# Binder mutations at the surface of 4-hydroxybenzoyl-CoA thioesterase

The target is a bacterial 4-hydroxybenzoyl-CoA thioesterase. Its binding site combines a strand available for backbone pairing with a neighbouring helical patch of aromatic, aliphatic and basic side chains, bordered by loops. All structures are computed models of the target with a 79-residue minibinder, and all outcomes are predictions from them, not measurements.

Target sequence: MGKYFEYLHTVGFEETNLVGNVYYVNYLRWQGRCREMFLKLQAPEVLVDLQDDLKLFTLKVDCEFFAEITAFDELSIRMRLVDLTQTQIEFNFDYVRLDAGGGEALIARGRQRIACMRGPNTRTVPARVPEALARALEPYAP

Starting binder sequence: SVRKRLEAEVDPNGEIEMRAIKGDDVATLILEPDPDDEDMVIVTLDDDGDEITFEVPKEILEEKYDLLAEVFFDAFLNN

The predicted pose of the binder on its target:
């Protein structure tokens, strides 16, 4: 399996429903958070560009759920690069619950495809993946 | 066990479609700009063919979308 970027997440009470299960849409939010942390830690120049006219537009997301999780479960969310084109990026995500005894369980798996876009909100157009981002992604190439 | 999935796609025209799959059953949430009123969004909820459609102001939806999606898909995937 290829190199991955790890985002560690502790499930909060606000992420769970009345019976204690995580609201499924939170899995999609966690993909976004993982991407944000990757940019912050490994491609910070892209964050500056995002404050200008760069947009990382999410085209598709999905998640398949294998097991339920609840408040205070510890997750290792592992992002891997699946595809990198001139204008688009695809990641997959393994959601791994870390158990107290050192065990691990794969509780979900997701995917996300992103288009790089530029311009004002009313006239955005496809754009090349910024060089700083492509460079940061290079070690993650399959 | 029953296969559970959640998917979302964004159309270039600003339509957002989310789908939840539970075995053979499908629930869908669609958001689309109202072509006649730029401040309104048309919301469609479909649960296995039981469809409702309504409009909400864009600013209300931006504030409450997370709650709508959370409750709708949580109800479907857990029932």

In the starting design, the binder's first strand pairs with the target: Lys4, Leu6, Ala8 and Val10 make backbone hydrogen bonds to target Phe65, Cys63, Val61 and Leu59, respectively. The binder's helix lies against target Asn17, Tyr23, Tyr24, Val25 and Arg29. Every mutation is made in the binder, and each variant is built on and compared with the running best.

## 1. p.Arg3Leu + p.Glu7Phe

Following p.Arg3Leu + p.Glu7Phe, the binder is predicted to bind about as strongly as before. Leu3 and Phe7 still rest against target Glu64 and Asp62, respectively. The salt bridge from Arg3 to target Glu64 disappears, as does that from binder Asp66 to target Arg29, so neither appears essential in this combination. The starting design is retained.

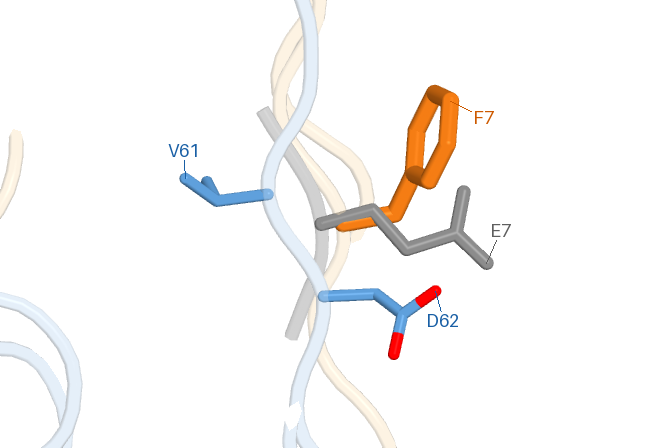
The p.Glu7Phe site, with the old side chain in gray, the new one in orange, and target Val61 and Asp62 in blue. Each close-up shows one of several predicted models, with close polar atoms joined by dashes; the text goes by what most predictions agree on, which may be fewer bonds.

## 2. p.Glu70Asn

With p.Glu70Asn introduced, predicted affinity holds steady. The shorter, neutral helix residue stays against target Tyr23 but gives up contact with target Val25 and the salt bridge to Arg29. A negative charge seems dispensable here, but the variant is not adopted.

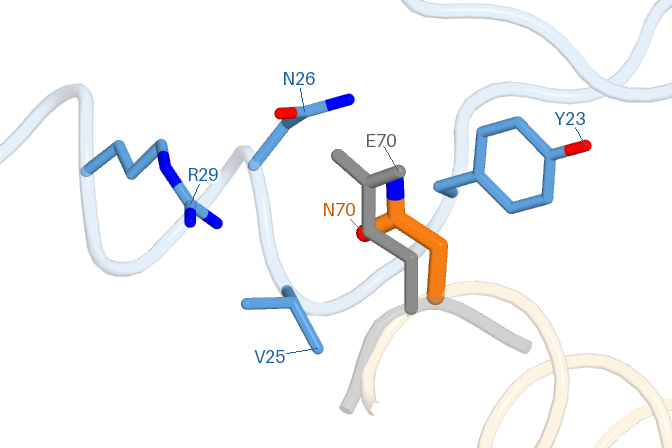
The p.Glu70Asn site with target Tyr23, Val25, Asn26 and Arg29.

## 3. p.Glu9Thr

Under p.Glu9Thr, interaction with the target is expected to be essentially unaffected. Threonine, which generally suits strands, lies against target Lys60 as glutamate does. Packing gains and losses elsewhere bring no net advantage, and the starting design stays.

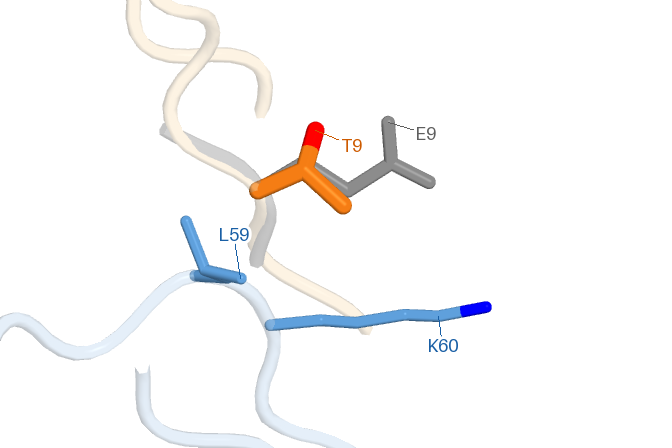
The p.Glu9Thr site with target Leu59 and Lys60.

## 4. p.Glu7Gly + p.Phe73Ile

Where p.Glu7Gly + p.Phe73Ile is made, predicted affinity drops sharply, and the binder cannot be placed reliably. Beforehand, strand residue Glu7 contacts target Asp62 and helix residue Phe73 grazes target Val25. Glycine may loosen the pairing strand, or isoleucine may disturb the helix's packing; this rejected variant does not separate the two.

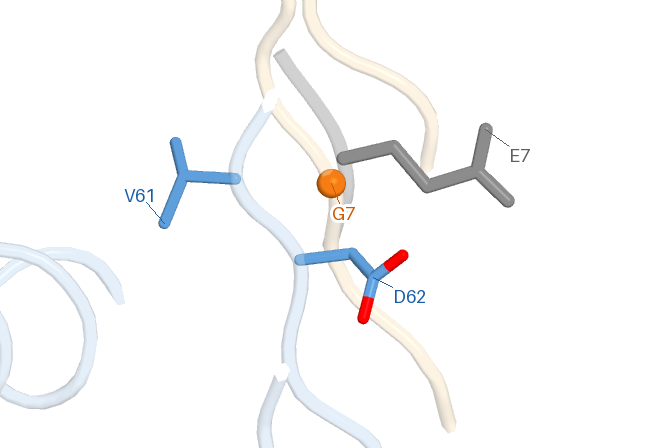
The p.Glu7Gly site with target Val61 and Asp62.

## 5. p.Lys4Met

The p.Lys4Met mutation greatly weakens predicted binding and is discarded. Methionine preserves backbone pairing with target Phe65 and lies against Tyr24, but cannot reproduce lysine's hydrogen bond to Tyr24 or salt bridge to target Glu68. Binder Asp74 also leaves target Asn17 and bonds to the Tyr24 backbone. Lysine's charged tip therefore seems to supply something that nonpolar packing cannot.

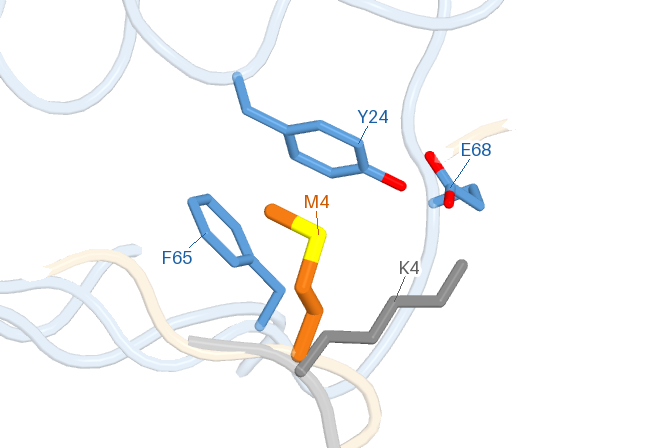
The p.Lys4Met site with target Tyr24, Phe65 and Glu68.

## 6. p.Lys4Asn + p.Leu6Tyr

Against the target, p.Lys4Asn + p.Leu6Tyr is predicted to perform far worse than the running best. No dependable binding arrangement emerges. Asparagine lacks lysine's reach and charge, while tyrosine may crowd the space Leu6 fills among target Tyr24, Val25, Leu28 and Phe65. Either could be responsible, and neither is kept.

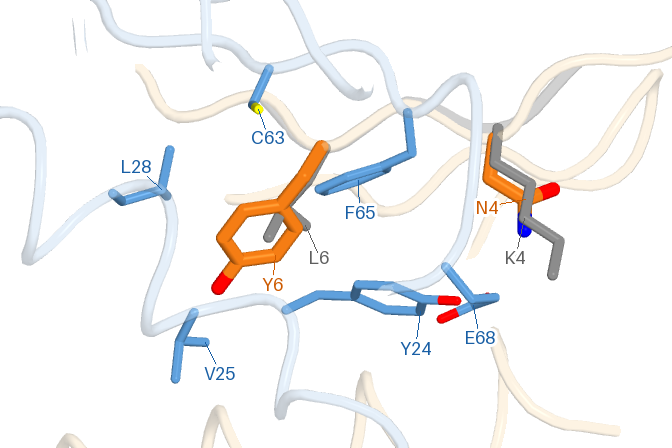
The p.Lys4Asn + p.Leu6Tyr sites with target Tyr24, Val25, Leu28, Cys63, Phe65 and Glu68.

## 7. p.Ala69Ile

Following p.Ala69Ile, the binder is expected to bind about as strongly as before. The larger helix residue turns a glancing contact with target Val25 into fuller packing. That extra nonpolar contact yields no evident benefit, so alanine remains.

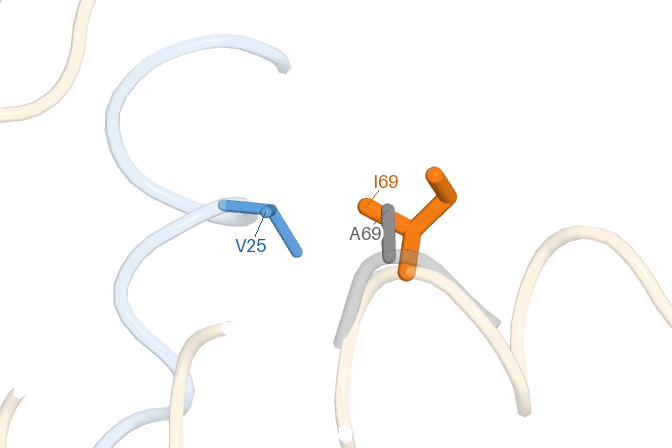
The p.Ala69Ile site with target Val25.

## 8. p.Leu77Val

With p.Leu77Val introduced, predicted affinity falls. Valine still meets target Tyr24, but binder Leu6 loses contact with target Val25 and Leu28, and binder Asp74 loses its hydrogen bond to target Asn17. A shorter, beta-branched residue may seat this end of the helix less well. The mutation is dropped.

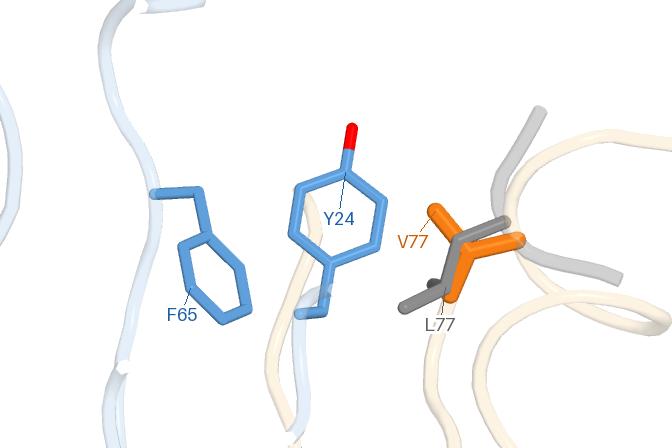
The p.Leu77Val site with target Tyr24 and Phe65.

## 9. p.Ile21Thr

Under p.Ile21Thr, the modelled interaction is largely unaffected. This position on the binder's second strand makes no persistent target contact with either side chain, consistent with the neutral result. The running best is unchanged.

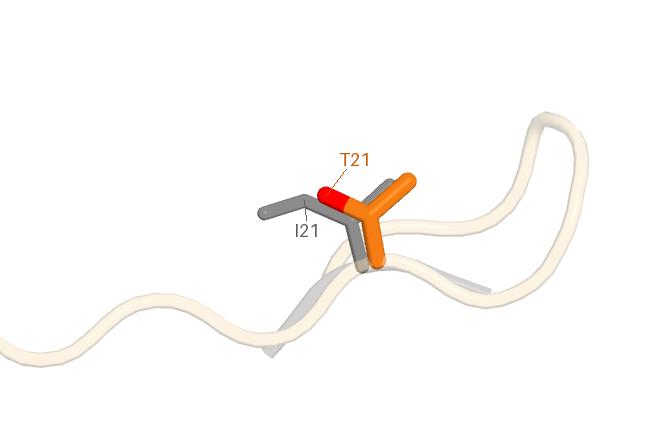
The p.Ile21Thr site, with no target residue near enough to draw.

## 10. p.Arg3Glu + p.Lys4Glu

Where p.Arg3Glu + p.Lys4Glu is made, computed affinity falls steeply, and the complex has no trustworthy geometry. The original residues form salt bridges with target Glu64 and Glu68, respectively. Reversing both charges probably replaces attraction with repulsion along this acidic stretch. The pair is rejected.

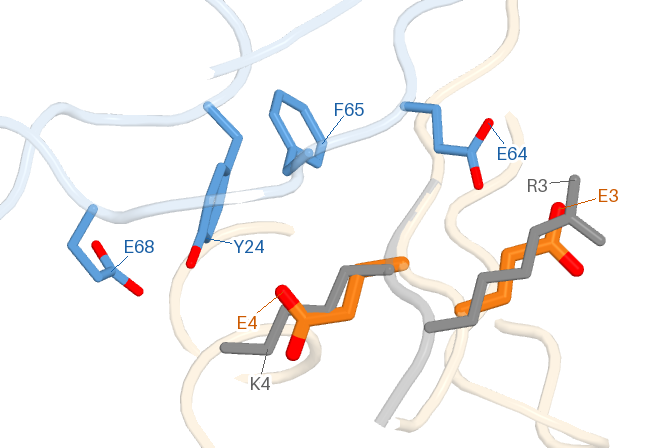
The p.Arg3Glu + p.Lys4Glu sites with target Tyr24, Glu64, Phe65 and Glu68.

## 11. p.Arg5Tyr + p.Glu70Asn

The p.Arg5Tyr + p.Glu70Asn combination strengthens predicted binding and becomes the running best. On the pairing strand, Arg5 forms a salt bridge with target Asp62 but sits near the like charge of target Arg111. Tyr5 removes that pairing of positive charges, hydrogen bonds to Asp62 and lies across target Asp62, Cys63 and Glu64. Asn70 replaces the salt bridge to target Arg29 with a hydrogen bond. Binder Glu7 gains a salt bridge to target Lys60, although it is also close to the acidic Asp62.

Because p.Glu70Asn alone is neutral, tyrosine is the likelier source of the gain, but it is not tested alone and the mutations may cooperate.

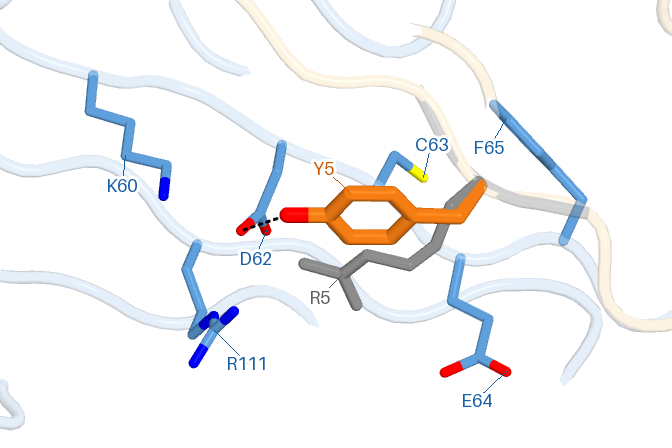
The p.Arg5Tyr site with target Lys60, Asp62, Cys63, Glu64, Phe65 and Arg111.

## 12. p.Ala8Gly + p.Asp11Ile

Against the target, p.Ala8Gly + p.Asp11Ile is predicted to perform far worse than the running best. The binder shifts, losing Ala8's backbone hydrogen bond to target Val61 and Asp11's faint contact with target Phe57. Binder Tyr5 also separates from target Asp62. Glycine's flexibility could undermine strand pairing, though isoleucine may contribute. Neither is carried forward.

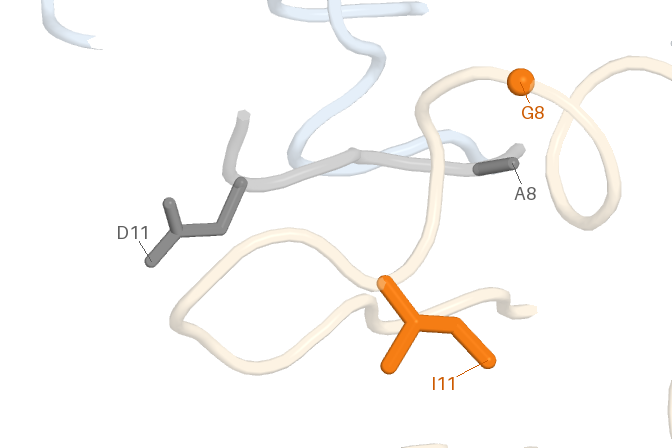
The p.Ala8Gly + p.Asp11Ile sites, with the old binder overlaid on the new pose and no target residue near enough to draw.

## 13. p.Asp74Tyr

Following p.Asp74Tyr, the binder is predicted to bind more weakly. On the helix, tyrosine keeps aspartate's contacts with target Asn17 and Tyr23, hydrogen bonds to Asn21 and reaches Tyr24. However, binder Lys4 and Asn70 lose their hydrogen bonds to target Tyr24 and Arg29, and binder Phe73 leaves target Val25. The bulky ring apparently costs its neighbours more than it gains, so aspartate stays.

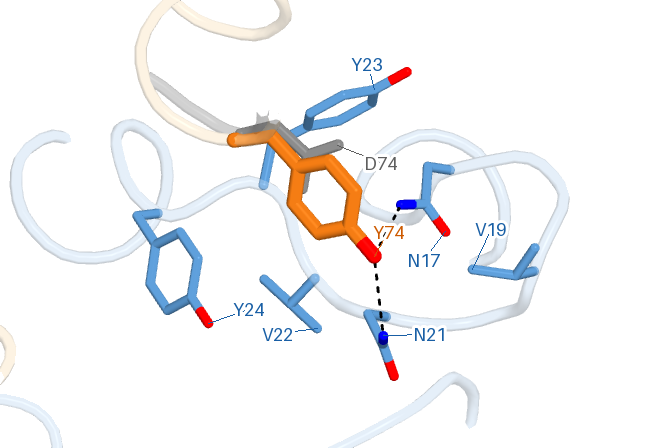
The p.Asp74Tyr site with target Asn17, Val19, Asn21, Val22, Tyr23 and Tyr24.

## 14. p.Pro12Asp + p.Glu15Thr

With p.Pro12Asp + p.Glu15Thr introduced, computed affinity holds steady. The loop contact between Pro12 and target Phe57 disappears, while position 15 on the second strand has no lasting target contact before or after. The proline contact appears peripheral, and the pair is not adopted.

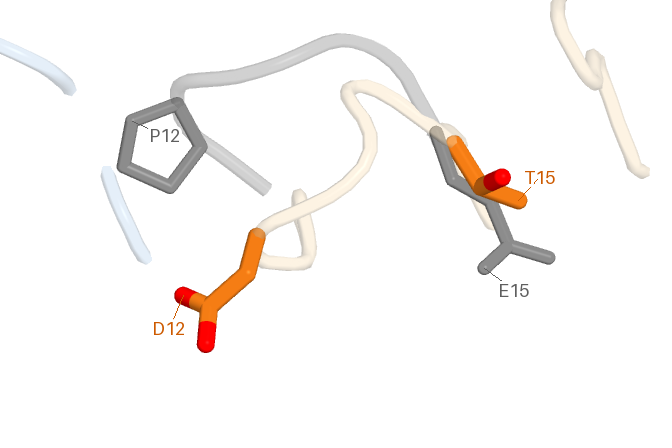
The p.Pro12Asp + p.Glu15Thr sites, with the old binder overlaid on the new pose and no target residue near enough to draw.

## 15. p.Leu77Phe

Under p.Leu77Phe, interaction with the target is predicted to be favoured, making this the running best. Phenylalanine, like leucine, rests against target Tyr24, while binder Asn78 loses its hydrogen bond to that residue. Together with the poorer valine result, this suggests that a broad hydrophobic surface, perhaps with ring-to-ring contact, suits this helix position.

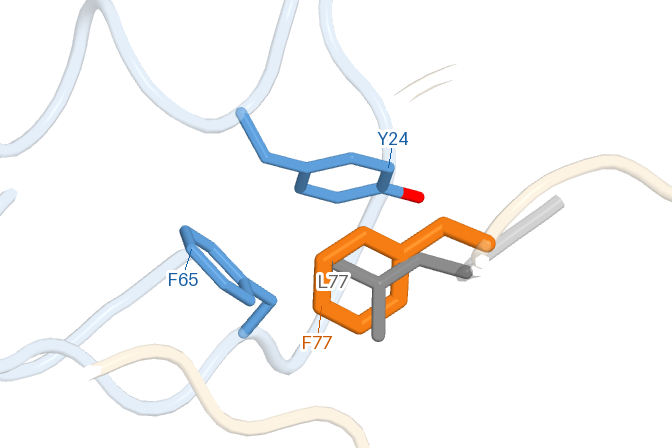
The p.Leu77Phe site with target Tyr24 and Phe65.

## 16. p.Lys64Ile

Where p.Lys64Ile is made, predicted affinity drops sharply, and the binder's placement becomes uncertain. Binder Lys64 lies in the helix without any consistent target contact, so the interface contacts do not explain the loss. An effect on the binder's own fold is possible. Lysine is retained.

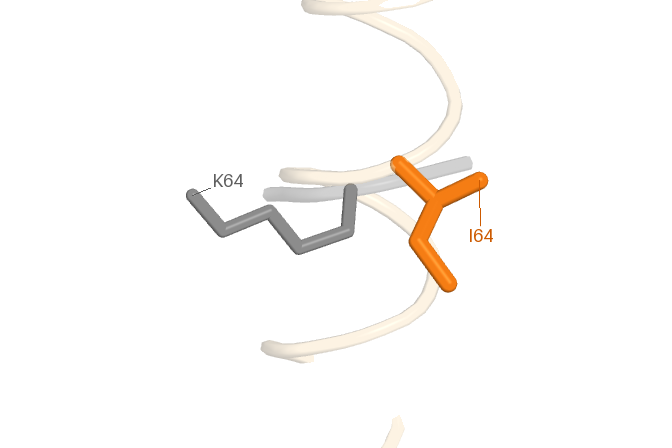
The p.Lys64Ile site, with the variant overlaid on the earlier design's pose and no target residue near enough to draw.

## 17. p.Glu9Ile + p.Asp11Pro

The p.Glu9Ile + p.Asp11Pro combination greatly weakens modelled binding. The binder docks differently: position 9 moves from target Lys60 to Val25, and position 11 from the fringe of target Phe57 to Thr58. Proline lacks a backbone amide hydrogen and may distort the strand, but its effect is not separated from isoleucine's. Both are discarded.

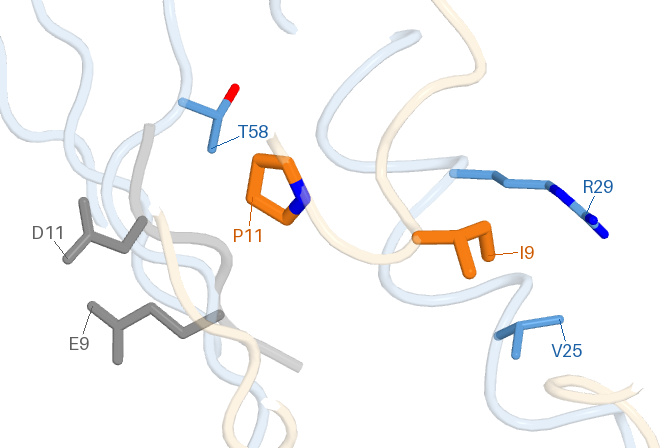
The p.Glu9Ile + p.Asp11Pro sites with target Val25, Arg29 and Thr58, the old binder overlaid on the new pose.

## 18. p.Val71Asn

Against the target, p.Val71Asn is predicted to perform on par with the running best. Valine at this helix position has no sustained target contact, and asparagine only brushes target Tyr23, apparently too lightly to matter. Valine remains.

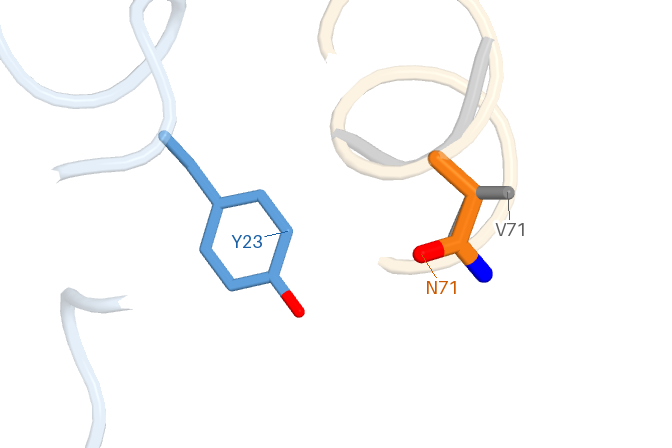
The p.Val71Asn site with target Tyr23.

## 19. p.Val2Ile + p.Val71Asn

Following p.Val2Ile + p.Val71Asn, the binder is expected to bind about as strongly as before. Asn71 again skims target Tyr23, and neither residue at position 2 in the terminal loop engages the target consistently. The running best stands.

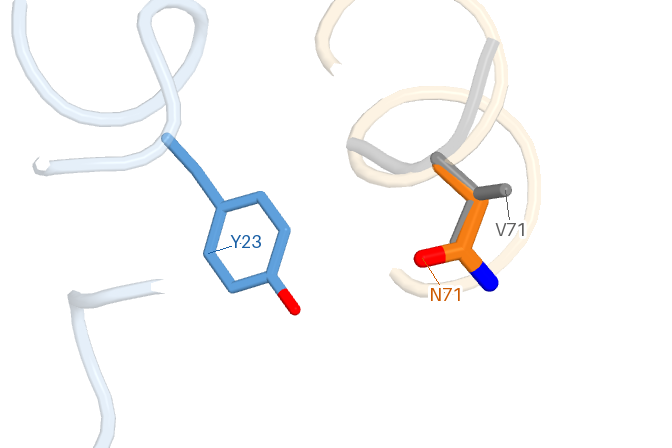
The p.Val71Asn site in the paired variant, with target Tyr23.

## The best design and what the target favours

The overall best design carries p.Arg5Tyr + p.Glu70Asn + p.Leu77Phe. It is predicted to bind far better than the starting design, and its interface is modelled with confidence.

Final binder sequence: SVRKYLEAEVDPNGEIEMRAIKGDDVATLILEPDPDDEDMVIVTLDDDGDEITFEVPKEILEEKYDLLANVFFDAFFNN

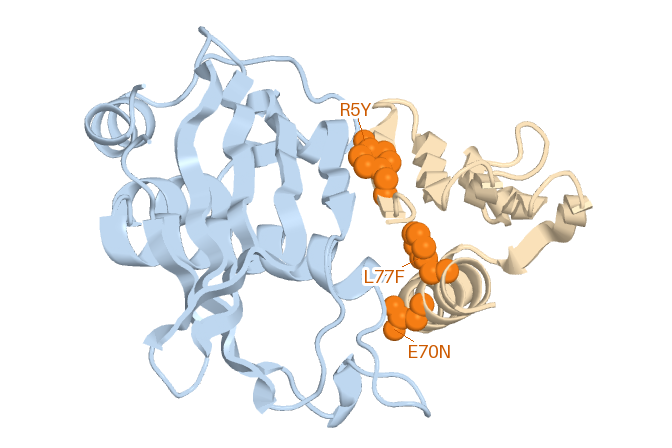
The final complex, with the target in pale blue, the binder in pale orange and side chains that differ from the start as orange spheres.

The predictions favour a binder strand that pairs with the target backbone through positions 4, 6, 8 and 10. Position 4 does best as lysine, whose long, positive side chain reaches target Tyr24 and Glu68. Position 5 appears to suit a neutral aromatic residue that can hydrogen bond to target Asp62 without repelling Arg111. Leucine at position 6 fits the hydrophobic patch between the target's strand and helix.

On the binder helix, the predictions favour phenylalanine over leucine, and leucine over valine, at position 77 against target Tyr24. Compact aspartate is preferred to tyrosine at position 74, while position 70 accepts glutamate or asparagine near target Arg29. Binder Met18, Ala69 and Phe73 provide nonpolar cover for target Val25, and binder Asp66 pairs with Arg29.

The models argue against removing the positive charge at position 4, facing target Glu64 and Glu68 with acidic residues, or adding bulk that displaces neighbouring hydrogen bonds. Glycine and proline in the pairing strand also look unfavourable, although each is tested only alongside another mutation. Distance from the interface is no guarantee of tolerance: the predictions strongly favour lysine over isoleucine at binder position 64.